# A Helical Minibinder Against Ribonuclease H

The surface this binder covers on the ribonuclease H protein of *Dendrobium catenatum* is largely helical, bordered by strands and loops. Its helices display aromatic, aliphatic and basic side chains, while its borders carry several acidic ones.

Target sequence: MPTYLKLNADGSVGISFAGFGGIIRDNVGQVIVAYAGPLSPCKVIFAELMGLLKGLYICNNRGFLNIEIEVDALLLIQIIKNVDVFCPQFFYFIRKICMALPTLNYMINHVFRQGNACVDCLAKHGSRLEEDMEFGTDNLPHILKGFVNLDKIGLPYIRSG

The binder is an 87-residue minibinder that meets this surface with two helices.

Starting sequence: NRREREERRRELEEERRELEIFIEFLERMIRQLERQLEELERSDDDSEPSRAQITILEQAISQNEAELAALRRHRRQISAEIAEVSQ

Predicted complex (target, then binder):
């Protein structure tokens, strides 16, 4: 039975900022890599798509072939399971995701709240960066360590939105 | 008519905005990959895993640079269409 890594990704958009973030963890919740990066101001769905796409690039570049993708956006599930979802506003992102997924052994699950506070925090952090960043367990920002611990012990978090 | 041209212009401008976001993403990705490659090349690790990772990074950079060039050409096409619709 292959060991799957879990990928959670999100975007964050405010009035004058946008960013993306994500986290890849093993089957016991240990952080393998977290990532964050800035975006020009954009719609939230674009930020979410960029967060997912960055995670897929990291998986390919690091050889993480067995991936469980967890998302809370139904549109992303429709894109991945049904290429007939057509919207000109998403064309480039849809093509890149569809090209990246066949190189992986992946599963997609729709989840609420799981990993969401951690990646929302990463996405907000990303909006303040100049460049894309990757973090391991040894350089994870302090605020993220709290969210990672809550996820590992199974405590719920309160969504702000 | 004027309403149709304005709607077309708004569609093109939205498409260009999406394309700009993706272009900027690829530009940052290439810079990140280049930093990772430089770090590996600067090390004196000549092991097979290190050489394999260097090859993966070089291929990723080349593929993303080709895509970036194609997207920049498409951006120029969209900009030209916006100019024509705006006359």
């Amino acid at each position: 039975m292959p060991t799957y890594l879990k990928l959670n990704a999100d975007g964050s958009v405010g009035i004058s900022f946008a960013g993306f973030g994500g986290i890849i963890r093993d089957n016991v919740g240990q952080v393998i890599v977290a990532y964050a990066g800035p975006l020009s101001p954009c719609k939230v769905i674009f930020a979410e798509l960029m967060g997912l796409l960055k995670g897929l690039y990291i998986c390919n570049n690091r050889g993480f072939l067995n991936i469980e993708i967890e998302v809370d956006a139904l549109l992303l599930i429709q894109i991945i399971k049904n290429v007939d979802v057509f919207c000109p506003q998403f064309f480039y992102f849809i093509r890149k995701i569809c090209m990246a997924l066949p190189t992986l052994n992946y599963m997609i699950n729709h989840v609420f709240r799981q990993g969401n506070a951690c990646v929302d925090c990463l996405a907000k952090h990303g909006s303040r960066l100049e460049e894309d960043m990757e973090f391991g367990t040894d350089n994870l920002p302090h605020i993220l360590k709290g969210f990672v611990n809550l996820d590992k012990i199974g405590l719920p978090y309160i969504r702000s939105g | 008519n004027r309403r149709e041209r304005e709607e077309r212009r708004r569609e093109l401008e939205e498409e260009r905005r999406e394309l700009e976001i993706f272009i900027e993403f690829l530009e940052r990705m290439i810079r990140q990959l280049e930093r990772q490659l430089e770090e590996l090349e600067r090390s004196d690790d000549d092991s097979e895993p290190s050489r394999a990772q260097i090859t993966i990074l070089e291929q990723a950079i080349s593929q993303n640079e080709a895509e970036l060039a194609a997207l920049r050409r498409h951006r120029r096409q969209i900009s030209a269409e916006i100019a024509e619709v705006s006359q």

All structures and outcomes described here are computed predictions that have not been verified by measurement. Each design is made from the best design so far, and changes are always in the binder.

## The interface around target Y57, Q89 and Y92

The first change is L33W, in helix 1, where the leucine only grazes target N61. Binding is predicted to improve over the starting design. The tryptophan rests against target Y57, and binder N64 gains hydrogen bonds to target Y57 and K96. The larger ring probably reaches aromatic surface that leucine leaves uncovered. W33 is carried forward.

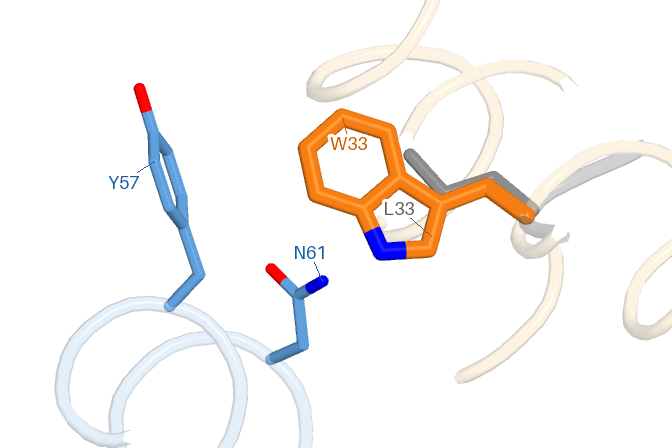
L33W near target Y57 and N61, with the old side chain in gray, the new one in orange and target residues in blue. Each close-up shows one of several predicted models, with close polar atoms joined by dashes; the text counts only contacts that most of the models share.

The next design combines E18N and A70E. Binder E18 lies against target F46 and hydrogen bonds to target Q89, while A70, in helix 2, has no lasting contact. No effect on affinity is expected. The asparagine keeps the F46 contact, and the new glutamate merely brushes target R95. The lost bond to Q89 appears dispensable. The pair is not kept.

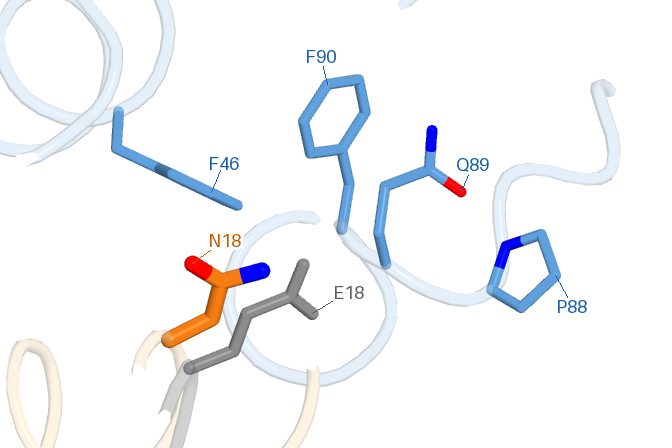
E18N beside target F46, P88, Q89 and F90.

E18N is then paired with E67D, shortening a helix 2 glutamate that lies along target K96 and forms a salt bridge with it. With the best design so far as the baseline, the pair lowers predicted affinity. The asparagine still meets target F46 and Q89, and the aspartate forms salt bridges with target R95 and K96. Reduced packing against K96 might contribute, but the contacts offer no clear explanation. The design is set aside.

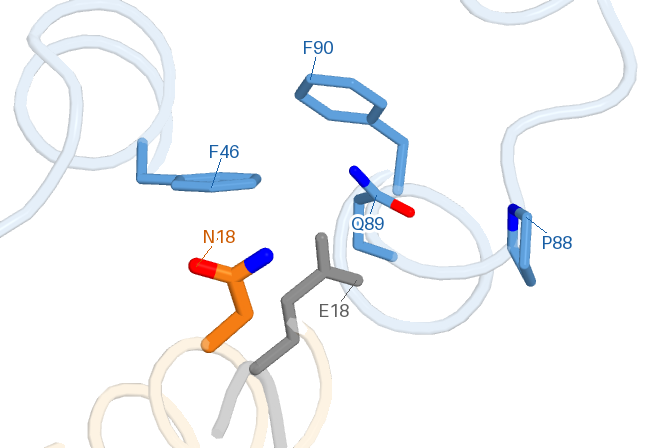
E18N, made together with E67D, near target F46 and Q89.

H74L replaces a helix 2 histidine that both leans on target Y92 and hydrogen bonds to it. Compared with the best design so far, it produces equivalent binding in the model. Leucine keeps the packing, and binder E15 picks up a hydrogen bond to Y92, so the histidine's own bond seems unnecessary. H74 stays.

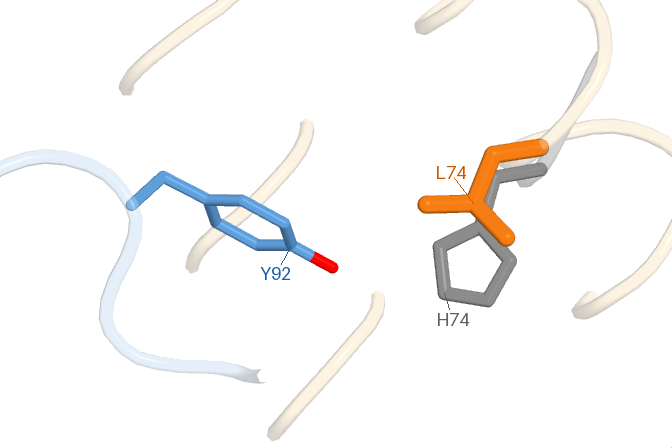
H74L beside target Y92.

## The middle of helix 1

F22K and E67V come together. Binder F22 sits among target L53, Y92 and F93, and binder E67 pairs with target K96. The variant is predicted to bind far less strongly than the best design so far, and it cannot be placed reliably on the target. Putting a charge among hydrophobic side chains is a likely cause, although the valine's share cannot be separated. Both changes are discarded.

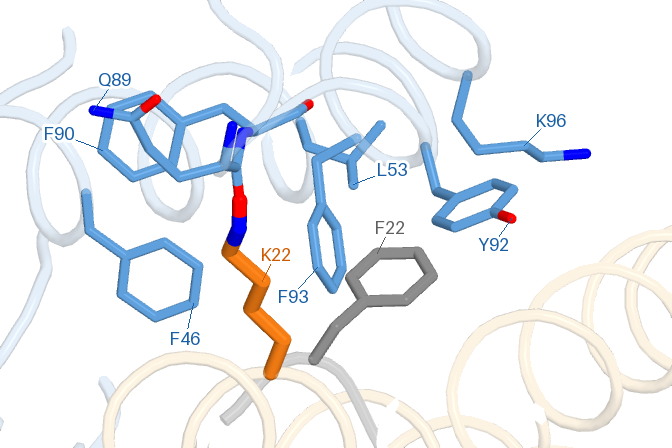
F22K among target residues including L53, Y92, F93 and K96.

F25E alters the ring one helical turn along, which nestles against target F20, M50, L53 and K54. This single change greatly hurts predicted binding, and no dependable bound arrangement emerges. Glutamate probably fails to replace the ring's nonpolar surface, and burying its carboxylate would mean stripping away tightly held water. F25 is retained.

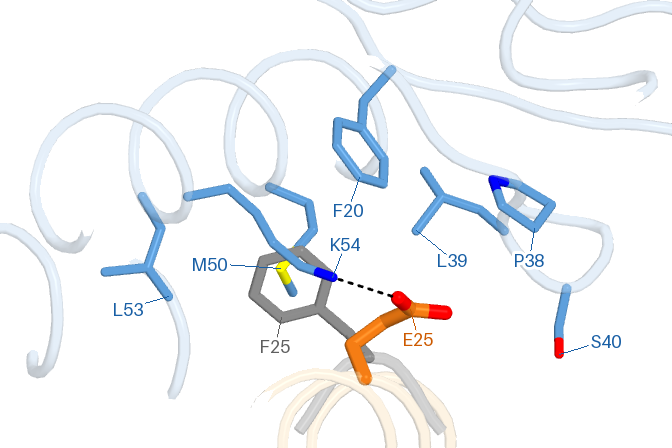
F25E with target F20, M50, L53 and K54 around it.

F25Y adds a hydroxyl to the same ring, while L71W enlarges a helix 2 residue that touches target Y92. The expected effect on affinity is strongly detrimental. The tyrosine keeps most of the packing and hydrogen bonds to the target backbone at M50 and K54, and the tryptophan spreads over target F91, Y92 and R95. However, binder R28 loses its packing against target P38, and binder R31 its salt bridge to target E131. Either bulkier residue may disturb the surrounding fit, and neither is kept.

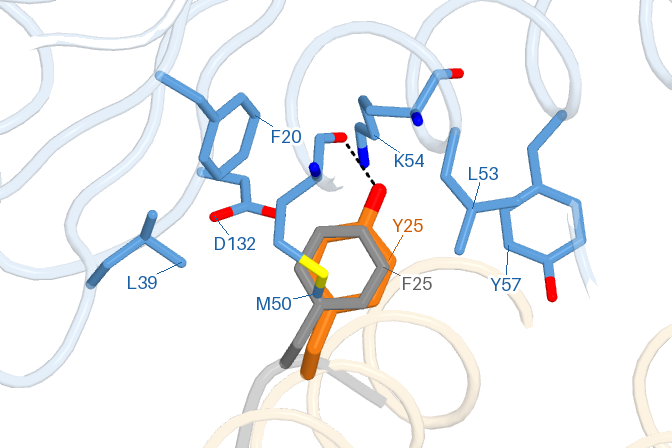
F25Y near target F20, M50, L53 and K54.

R28H replaces an arginine that lies against target P38, hydrogen bonds to its backbone and forms a salt bridge with target D132. Relative to the best design so far, computed affinity falls sharply. Histidine makes only glancing contact with D132, and the salt bridge from binder R31 to target E131 also disappears. Arginine's length and charge probably let it engage both target loops at once. R28 stays.

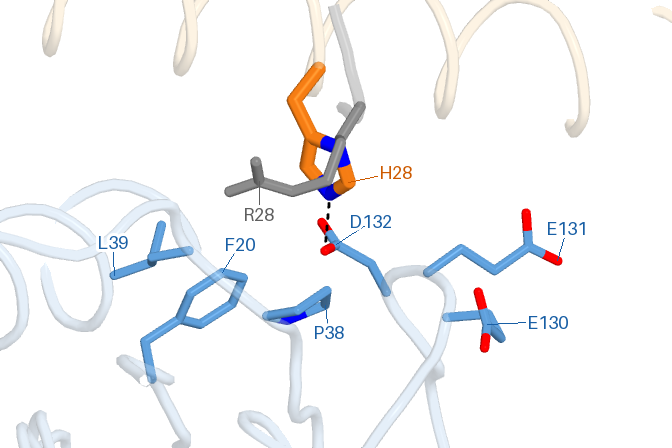
R28H near target P38, E131 and D132.

F25Q is combined with Q32G. Binder F25 fills the hydrophobic patch around target M50, while binder Q32 hydrogen bonds to target K54 and touches target D132 and E134. The pair produces looser predicted binding than the best design so far. The new glutamine reaches the backbone of target P38 and touches L39 and M50, but gives up F20, L53 and K54. Glycine makes no steady contact and may also weaken the helix. Either change could be responsible, and both are dropped.

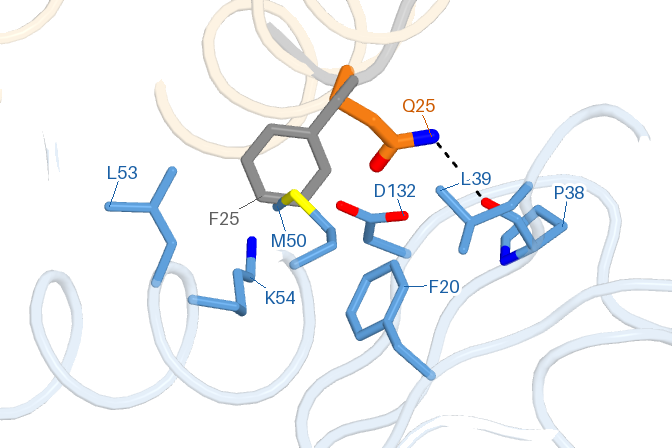
F25Q near target F20, P38, L39 and M50.

## Helix 2 and the early turns of helix 1

A60V and E67P both fall in helix 2, where the alanine skims target N61 and the glutamate pairs with target K96. In the model, this variant binds much less strongly than the best design so far. The binder shifts on the target, the valine only grazes target N60 and N61, and the proline has no stable partner. Proline lacks the backbone hydrogen that a helix uses for bonding, so distortion is a plausible cause, though it is not tested alone. Neither change is adopted.

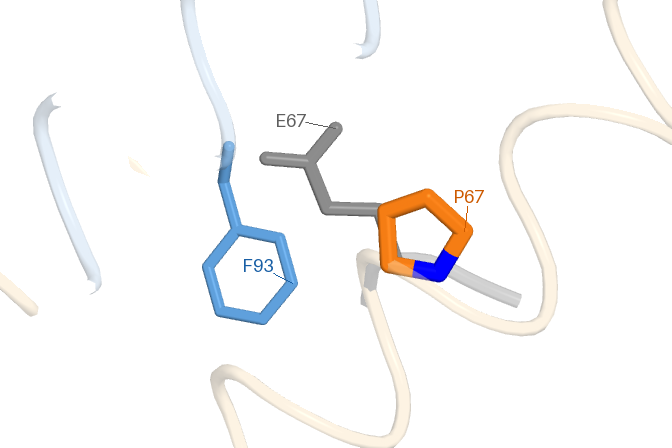
E67P near target F93, with the old binder laid onto the new pose.

E18N returns, now with I56R. Binder E18 contacts target F46 and Q89, and I56, in helix 2, rests on target N61. Together the changes help predicted binding. The asparagine touches the target only lightly, and the arginine keeps the N61 contact. Binder L57 now meets N61 as well, and binder E67 gains a salt bridge to target R95. Since the earlier designs with E18N show no gain, I56R is the likelier contributor, but no design isolates it. Both are carried forward.

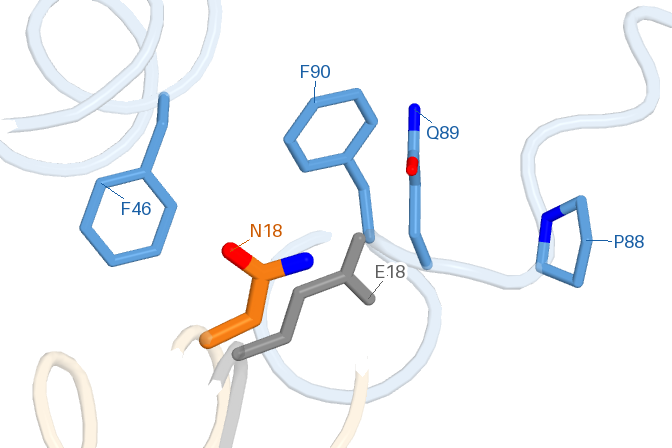
E18N, made together with I56R, near target F46 and Q89.

L71V trims the helix 2 leucine that lies against target Y92. Affinity is expected to stay about the same. Valine still reaches Y92, which suggests that a smaller hydrophobic side chain is enough here. L71 remains.

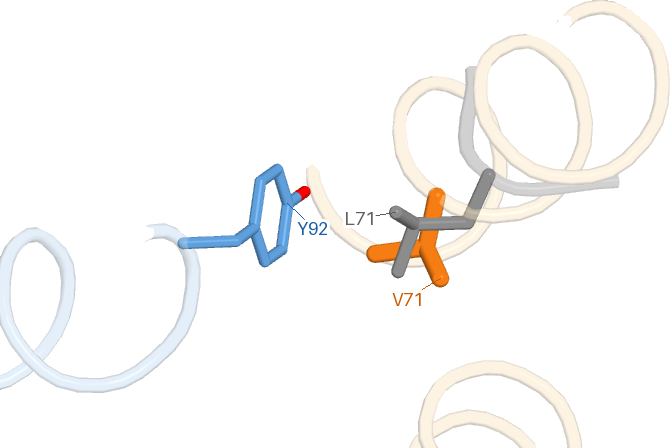
L71V beside target Y92.

N18L and F22M alter neighbouring turns of helix 1. The asparagine brushes target F46, Q89 and F93, and the phenylalanine contacts target L53, Y92, F93 and K96. Predicted affinity holds at the level of the best design so far. Leucine settles against target F46 and Q89, and methionine against target M50, Y92 and F93. Unlike lysine, methionine preserves the nonpolar character of position 22, which probably explains why it is tolerated. The pair is not kept.

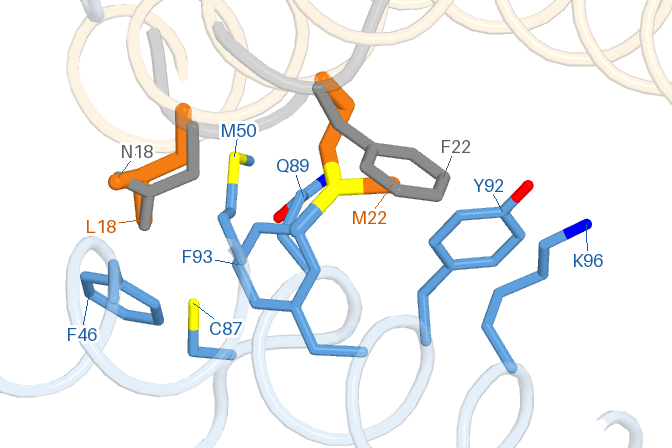
F22M and N18L with target F46, M50, Q89, Y92 and F93.

L19E and E67K both alter charge. Binder L19 touches target Y92, while binder E67 now pairs with target R95 and lies along K96. Modelled binding is equivalent to that of the best design so far. The new glutamate has no persistent contact, and the lysine just reaches target Y57. The contacts do not explain why these losses cost so little, but apparently neither original interaction is essential. Both changes are left behind.

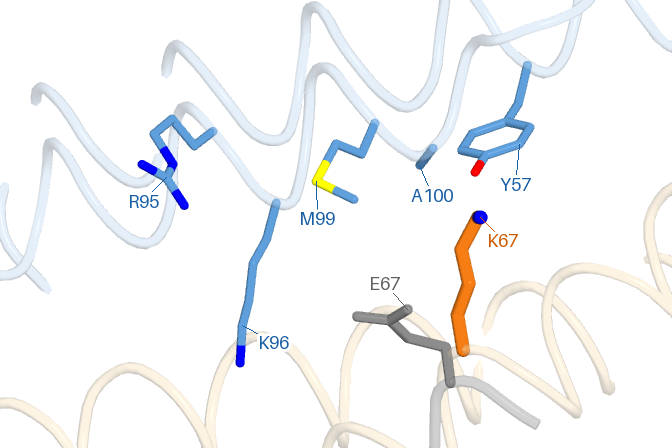
E67K near target Y57, R95 and K96.

Q53Y is paired with E67D in helix 2. The glutamine makes only slight contact with target N61 and R62, and the glutamate engages target R95 and K96. This variant is predicted to bind more strongly than the best design so far. Tyrosine lies against both N61 and R62, and aspartate forms a salt bridge with K96. The broad ring may cover these side chains better than glutamine does. E67D also appears in an earlier design that fares worse, which points toward the tyrosine without proving its role. Both are carried forward.

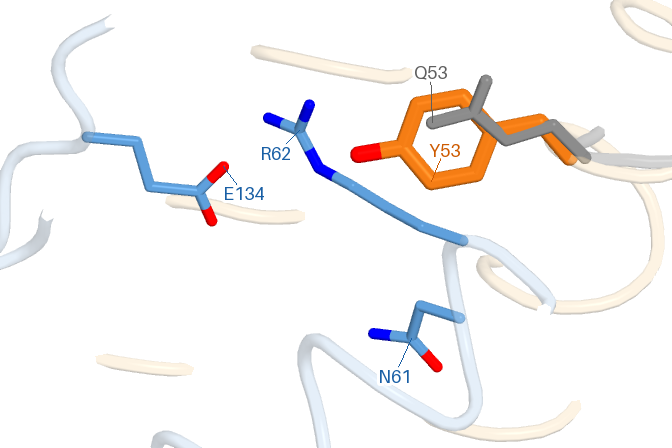
Q53Y near target N61, R62 and E134.

## The target loop around P41

R17H changes a helix 1 arginine that has no regular partner on the target. It neither helps nor hurts predicted binding. Histidine hydrogen bonds to the backbone of target P41, while binder L19 loses its packing against target Y92 and binder H74 its hydrogen bond there. The gain and losses may offset each other. R17 stays.

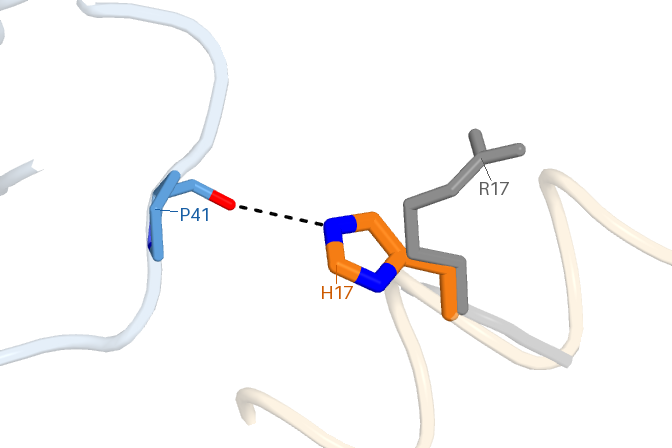
R17H beside target P41.

I21V shortens a helix 1 isoleucine that touches target C42 and M50. No effect on affinity is expected. Valine keeps both contacts and also meets target S40, so isoleucine's extra carbon seems to matter little. I21 stays.

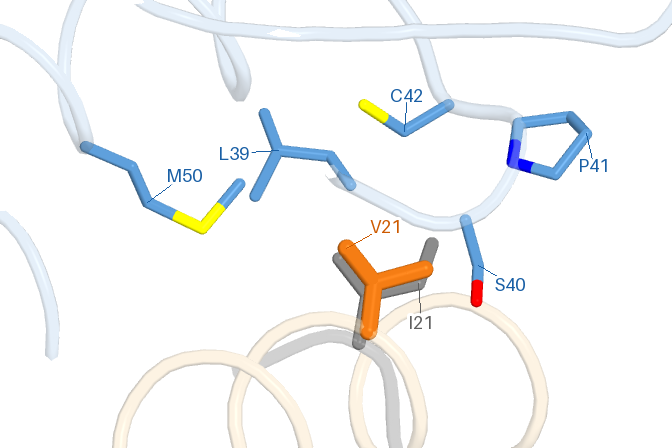
I21V near target S40, C42 and M50.

## The complete interface

The best design overall carries E18N, L33W, Q53Y, I56R and E67D. It is predicted to bind far better than the starting design, and its interface is modelled with confidence.

Final sequence: NRREREERRRELEEERRNLEIFIEFLERMIRQWERQLEELERSDDDSEPSRAYITRLEQAISQNEADLAALRRHRRQISAEIAEVSQ

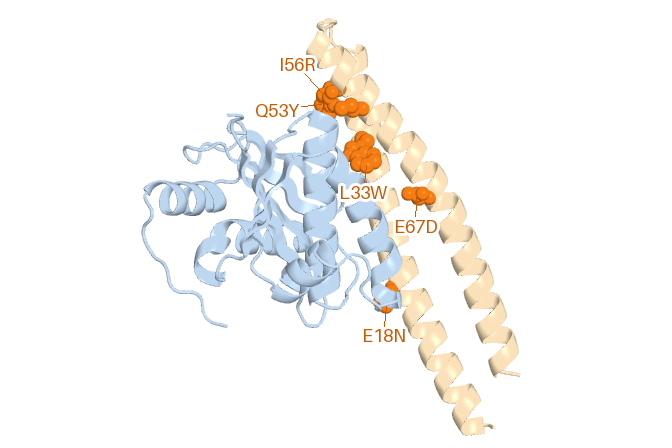
The final complex, with the target in pale blue, the binder in pale orange and side chains that differ from the start as orange spheres.

The predictions favor a hydrophobic center on helix 1. Phenylalanine is preferred at binder position 25, against target F20, M50, L53 and K54. Position 22, facing target Y92 and F93, takes phenylalanine or, alongside L18, methionine. Beside this center, position 28 favors a long arginine that reaches the backbone of target P38.

The predicted gains come in designs that cover more of the target around Y57, N61 and R62. Tryptophan at binder position 33 helps on its own, while Y53 and R56 each belong to a favorable pair. Binder positions 17, 18, 19, 21 and 74 tolerate the substitutions tried, position 71 accepts a smaller aliphatic residue, and position 67 can accommodate either charge.

The clearest things to avoid are an acidic residue at binder position 25 and histidine in place of R28. Paired changes also caution against glutamine or tyrosine at 25, lysine at 22, tryptophan at 71, valine at 60 or 67, and glycine or proline within the contacting helices.